User: How does a nanobody hold on to a helical surface crowded with negative charge? The target is a gas vesicle protein from Streptomyces, or possibly one domain of it.

Target sequence: MIGFVGWVLRRVVAEAERVYYDPATVQGELKALEEQLTSGLVDEAEFDRREDELLDRLAEVRRRNDGNGTA

Starting nanobody: QVQLVESGGGSAQPGGSLRLSCAVSGSIDGLRALGWFRQAPGKQRELVARIYAITGSINYADSVKGRFTISRDNGWNTVYLQSNSLKPEDSAVYYCNVKRRDSETGEVYDYWGQGTQVTVSS

In silico complex, binder last:
């Protein structure tokens, strides 16, 4: 029972990490943010702040993907 | 510093075309977006078309979709707006815009040209 719960939790974490570190996920979020700016749902200052966060995440994604083959 | 110089404005008949150009000089490090806005007398400046540097996405105002095309050269030194099927409603001063992040301050700045007049006869 304890091993099954641990196994399930590891699978959930692994799937969340796969999605988080997928560059396409970050690109999709950037495009969605761009659409929010165009439609007036966010102003330019909010857009700049959120864009910076997504670009930092994209840089992290690229570093993780570059390092995955060295362990 | 970024400097922007627009050209290609002028007069057109309804249904006509104009090609606007914007020469971009200075540093483009940290480029976020490059595009065109316009402002008619008594109205707020509005987005016409924008290229997002990171994603490559292009967004158009609904009023110009299918009629206007934004493009740029490979070096980001020139941006173009091909304006087809012009209407009297398109009459405005058209401004080139660059948005970039200054690496020293971390701030994002907008840079604007002086504008070029487009007049479509009614």

Reply: It has to accommodate carboxylates, which are costly to remove from water, alongside hydrophobic residues such as the target's Leu30, Phe47 and Leu55. All structures and outcomes here are computed, and none is confirmed by experiment. Numbering runs sequentially along each chain, without an antibody scheme.

User: With the starting nanobody as the baseline, does valine in place of Ile54 sacrifice binding strength?

Reply: No, predicted strength is preserved. Both side chains at this CDR2 position rest against the target's Leu55, and the smaller valine adds a backbone hydrogen bond to its Gln27. With no clear gain, the baseline stays.

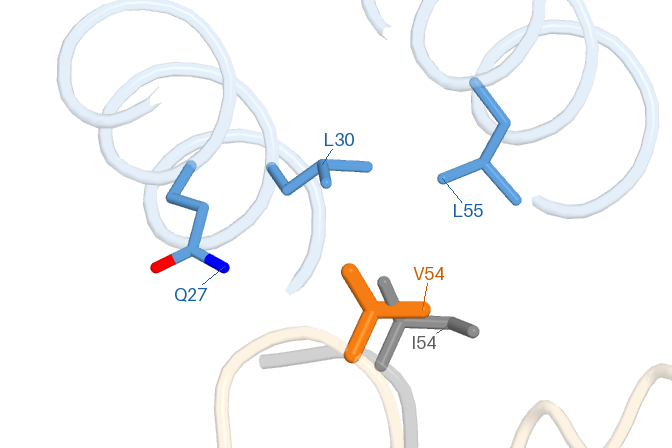
Valine in place of Ile54, with the old side chain gray, the new one orange, and target Gln27, Leu30 and Leu55 blue. Dashes in these pictures mark polar contacts in a single prediction; the text counts only contacts that most of the models share.

User: Does the design with glycine in place of Ser57 and threonine in place of Asn59 bind less well than the baseline?

Reply: No, it is predicted to bind about as well. Glycine gives up serine's hydrogen bond to target Glu34, while threonine keeps the one to target Thr38. Binder Arg32 also stops packing against target Glu51. Neither CDR2 swap is kept.

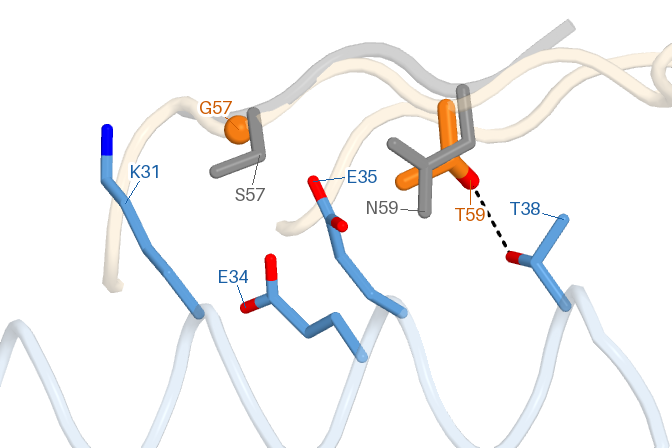
Glycine in place of Ser57 and threonine in place of Asn59, with target Lys31, Glu34, Glu35 and Thr38.

User: Does asparagine in place of Arg50 give a better binder?

Reply: No, a poorer one in the prediction. Arg50 in CDR2 forms a salt bridge with target Glu44, which a short, neutral asparagine cannot reproduce. That loss is the likely cause, though this design cannot be placed reliably on the target.

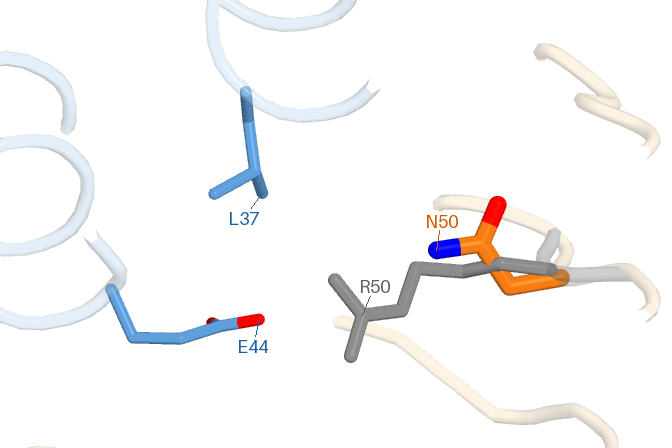
Asparagine in place of Arg50, overlaid on the earlier pose, with target Leu37 and Glu44.

User: Does glutamate in place of Thr55 weaken binding?

Reply: Yes, predicted binding is weaker. Thr55 in CDR2 nestles against the target's Leu30, Lys31 and Glu34, and hydrogen bonds to that glutamate. The new contacts are uncertain, but a longer, negative side chain probably fits badly beside Glu34.

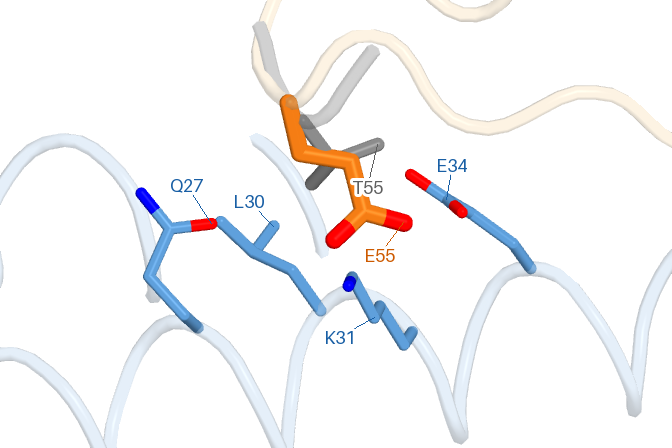
Glutamate in place of Thr55, overlaid on the earlier pose, with target Gln27, Leu30, Lys31 and Glu34.

User: Does alanine in place of Ile58 cost binding strength?

Reply: No, predicted strength improves, and this design becomes the baseline. Neither residue at this CDR2 position touches the target consistently, and neighboring Ser57 loses its hydrogen bond to target Glu34. The contacts do not explain the gain.

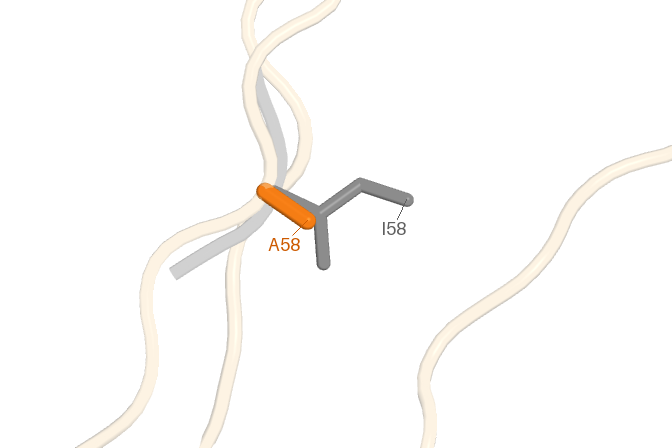
Alanine in place of Ile58, with no target residue near enough to draw.

User: Does the design with tryptophan in place of Tyr52 bind less well?

Reply: No, it is expected to bind about equally well. Tyr52 in CDR2 lies against the target's Glu34 and Phe47, and tryptophan keeps both contacts while reaching its Leu37. There seems to be room for a larger ring but little reward, so tyrosine stays.

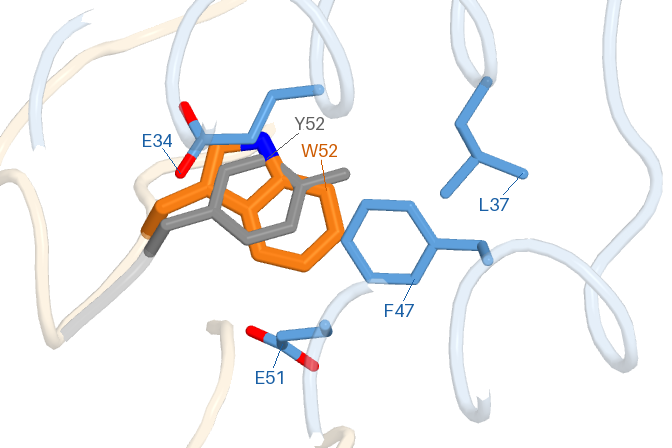
Tryptophan in place of Tyr52, with target Glu34, Leu37, Phe47 and Glu51.

User: Is the version with arginine in place of Lys99 a better binder?

Reply: No, it is modelled as a poorer one. Lys99 in CDR3 forms salt bridges with target Glu44 and Asp48, whereas arginine pairs only with Asp48. Binder Arg50 also loses its bridge to Glu44, although binder Ile54 gains a backbone hydrogen bond to target Gln27. Since the charge is unchanged, its placement appears to matter.

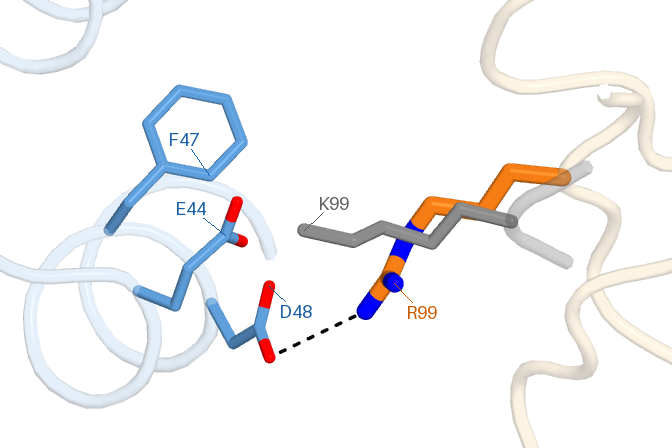
Arginine in place of Lys99, with target Glu44, Phe47 and Asp48.

User: Does threonine in place of Ser57 make the binder weaker?

Reply: Yes, computed binding is weaker. In the baseline, Ser57 only grazes target Lys31 and Glu34. Threonine forms a hydrogen bond to Glu34, but binder Arg32 loses its packing against target Glu51. That loss may outweigh the new bond, though the contacts leave the cause unsettled.

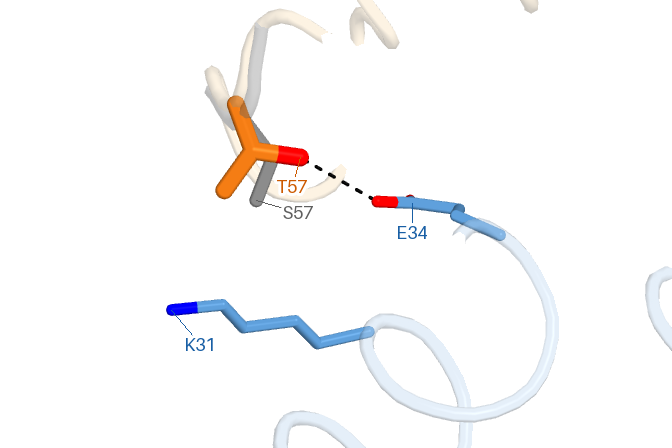
Threonine in place of Ser57, with target Lys31 and Glu34.

User: Do glutamine in place of Lys99 and tryptophan in place of Val108 sacrifice strength?

Reply: Yes, predicted strength falls sharply, and no dependable arrangement of the complex emerges. Neutral glutamine cannot replace lysine's salt bridges to target Glu44 and Asp48, and tryptophan adds bulk where valine just brushes Asp48. Either CDR3 swap, or both, could be responsible.

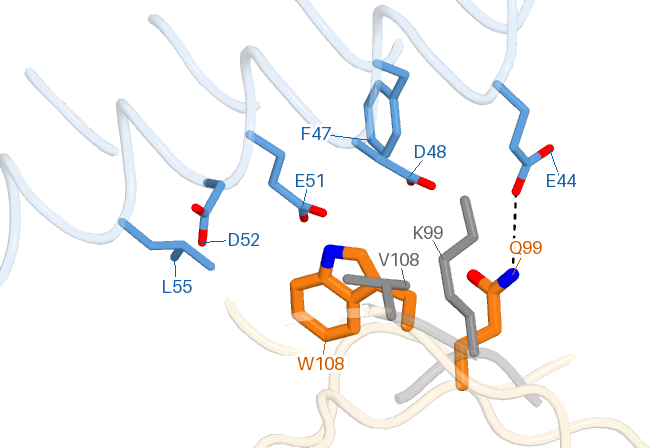
Glutamine in place of Lys99 and tryptophan in place of Val108, with target residues including Glu44, Asp48 and Asp52.

User: With arginine in place of Tyr52 and glutamine in place of Arg101, does the nanobody bind less well?

Reply: Yes, far less well in the prediction. The swaps remove both the ring that meets target Glu34 and Phe47 and the CDR3 charge that pairs with target Asp52. Where the new side chains sit is unclear, and their effects cannot be separated.

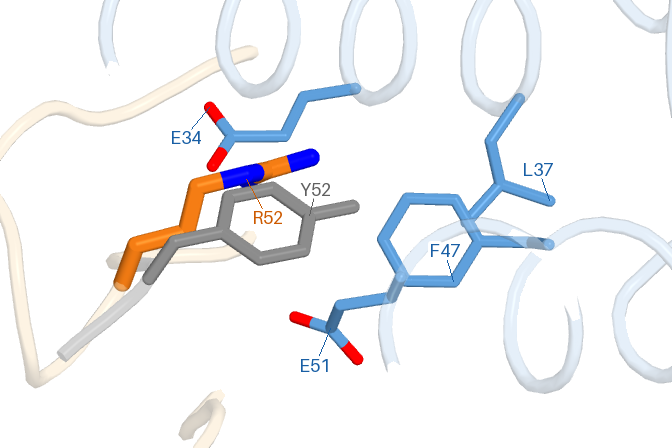
Arginine in place of Tyr52, overlaid on the earlier pose, with target Glu34, Leu37, Phe47 and Glu51.

User: Is the design with valine in place of Tyr52 and threonine in place of Ser57 a better binder?

Reply: No, it is predicted to be much poorer, and its position on the target is uncertain. Valine is probably too short to cover target Glu34 and Phe47 as tyrosine does. The threonine swap is unfavorable alone, but the larger drop here suggests that losing the ring adds to the harm.

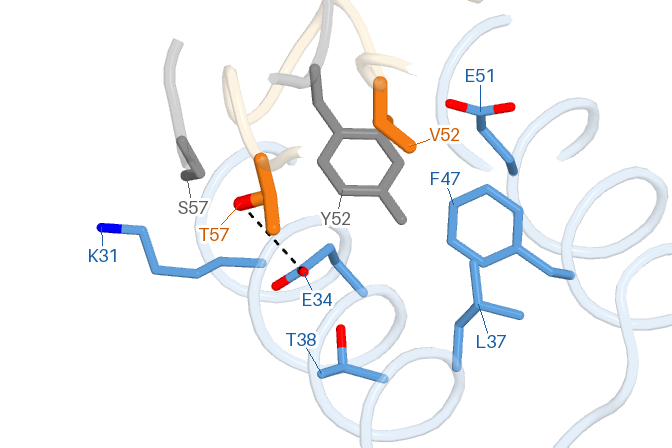
Valine in place of Tyr52 and threonine in place of Ser57, with target residues including Lys31, Glu34 and Phe47.

User: Does isoleucine in place of Val108 make this a weaker binder?

Reply: No, a stronger one by prediction. Valine scarcely reaches target Asp48, while isoleucine, one carbon larger, settles against it. Closer packing plausibly explains the gain, and Ile108 joins Ala58 in the baseline.

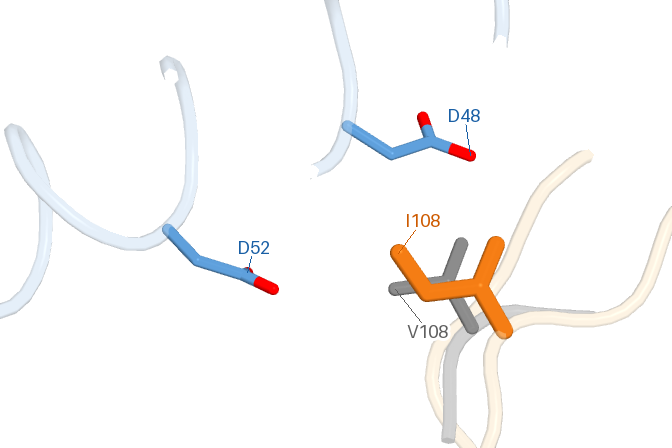
Isoleucine in place of Val108, with target Asp48 and Asp52.

User: On this baseline, does valine in place of Ile54 sacrifice strength?

Reply: No, computed strength holds. Both residues contact target Leu55, so isoleucine's extra carbon seems dispensable. The baseline is unchanged.

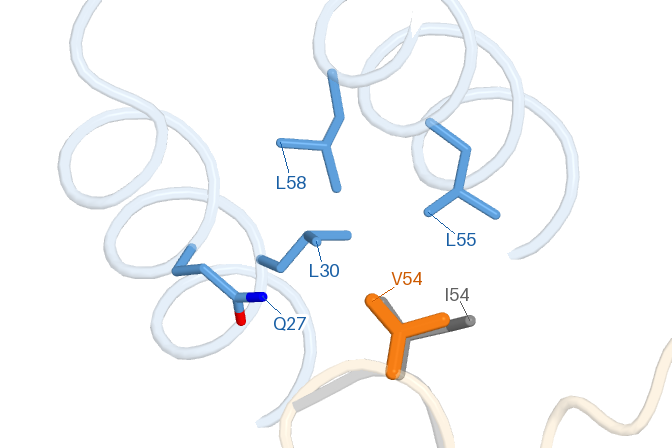
Valine in place of Ile54, with target Gln27, Leu30, Leu55 and Leu58.

User: Does the design with isoleucine in place of Thr55 and methionine in place of Arg101 bind less well?

Reply: Yes, it is expected to bind far less well. Isoleucine lacks the hydroxyl that bonds to target Glu34, and methionine lacks the charge that pairs with target Asp52. Both losses may count, but there is no trustworthy structure, and this design cannot apportion the effect.

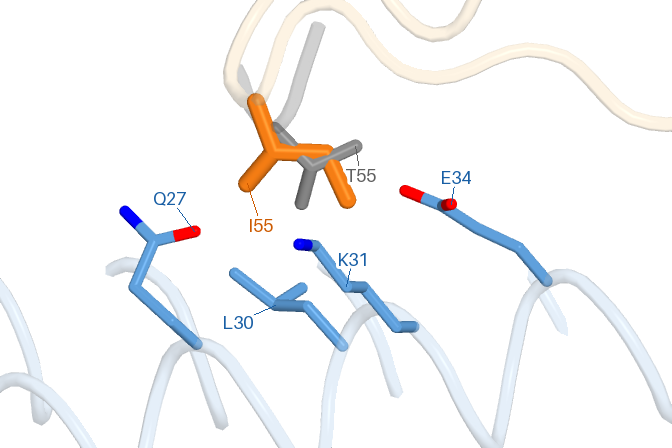
Isoleucine in place of Thr55, overlaid on the earlier pose, with target Gln27, Leu30, Lys31 and Glu34.

User: Is the nanobody a better binder with alanine in place of Leu34 and valine in place of Ile54?

Reply: Yes, it is the better binder in the prediction, and both swaps enter the baseline. Binder position 34, in CDR1, makes no lasting target contact before or after, and valine keeps the contact with target Leu55. Valine alone makes little difference, which points to the alanine or the combination, for reasons the contacts do not reveal.

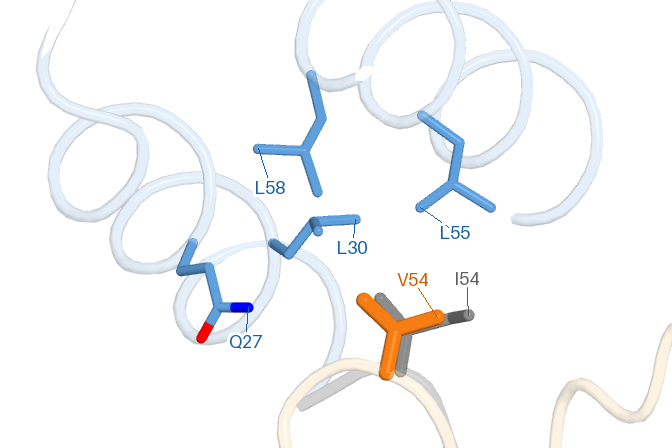
Valine in place of Ile54, with target Gln27, Leu30, Leu55 and Leu58.

User: Do phenylalanine in place of Tyr52 and leucine in place of Ile108 weaken binding?

Reply: Yes, modelled binding is weaker. Phenylalanine keeps the contacts with the target's Glu34 and Phe47 and adds its Leu37, while leucine still meets its Asp48. Binder Asn59 even gains hydrogen bonds to target Thr38 and the Glu34 backbone. These contacts do not account for the decline, and neither swap can be singled out.

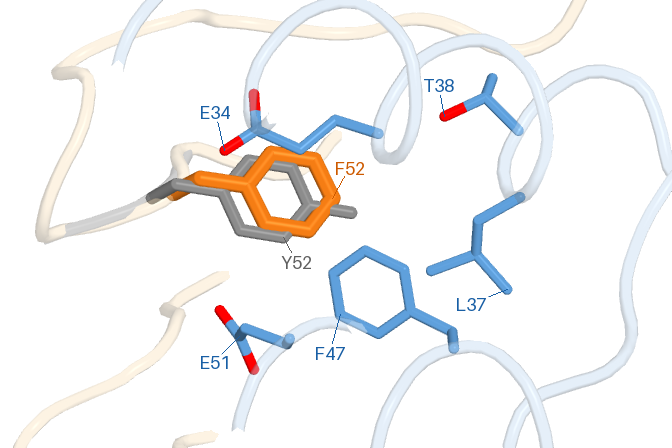
Phenylalanine in place of Tyr52, with target Glu34, Leu37, Thr38, Phe47 and Glu51.

User: Does isoleucine in place of Thr55, on its own, sacrifice strength?

Reply: Yes, predicted strength drops, so threonine stays. The nanobody sits differently, with isoleucine against target Gln27 and Leu58, whereas threonine lies against target Leu30, Lys31 and Glu34. Like glutamate, isoleucine is larger and has no hydroxyl to offer Glu34, which suggests that this spot suits a small hydrogen bond donor.

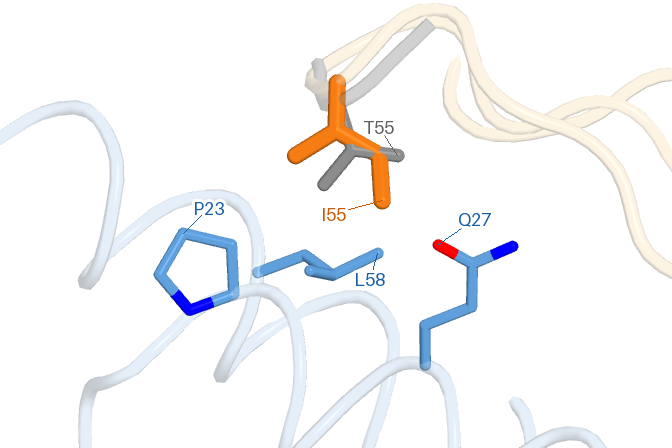
Isoleucine in place of Thr55, with the old binder overlaid on the new pose, beside target Pro23, Gln27 and Leu58.

User: Which design is best overall?

Reply: It is the one with alanine in place of both Leu34 and Ile58, valine in place of Ile54, and isoleucine in place of Val108. It is predicted to bind far better than the starting nanobody, with moderate confidence in the modelled interface.

Final sequence: QVQLVESGGGSAQPGGSLRLSCAVSGSIDGLRAAGWFRQAPGKQRELVARIYAVTGSANYADSVKGRFTISRDNGWNTVYLQSNSLKPEDSAVYYCNVKRRDSETGEIYDYWGQGTQVTVSS

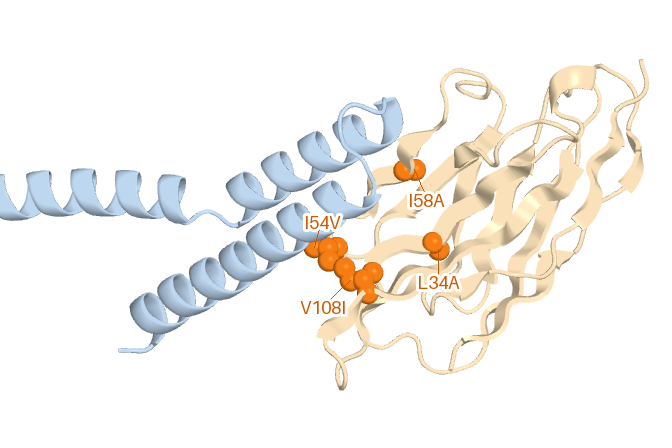
The whole final complex, with the target pale blue, the binder pale orange, and side chains that differ from the start as orange spheres.

User: What does this target want from a binder?

Reply: The predictions favor well-placed positive charges facing its acidic residues. The binder's Arg32 pairs with target Glu51 and Asp52, its Arg50 with target Glu44, and its Lys99 with target Glu44 and Asp48.

They also favor an aromatic ring, tyrosine or tryptophan, at binder position 52 against target Phe47, and threonine at 55 bonding to target Glu34. Valine or isoleucine serves at binder position 54 against target Leu55, and isoleucine at 108 against target Asp48. Binder Asn59 and framework Leu47 rest against target Thr38. Alanines at binder positions 34 and 58 accompany predicted gains without steady target contact, so positions off the interface deserve attention too.

On the binder, the predictions argue against asparagine at 50, arginine at 99, glutamate or isoleucine at 55, and threonine at 57. Removing the ring at 52 or the charge at 99 or 101 also looks risky, although that evidence comes only from paired swaps.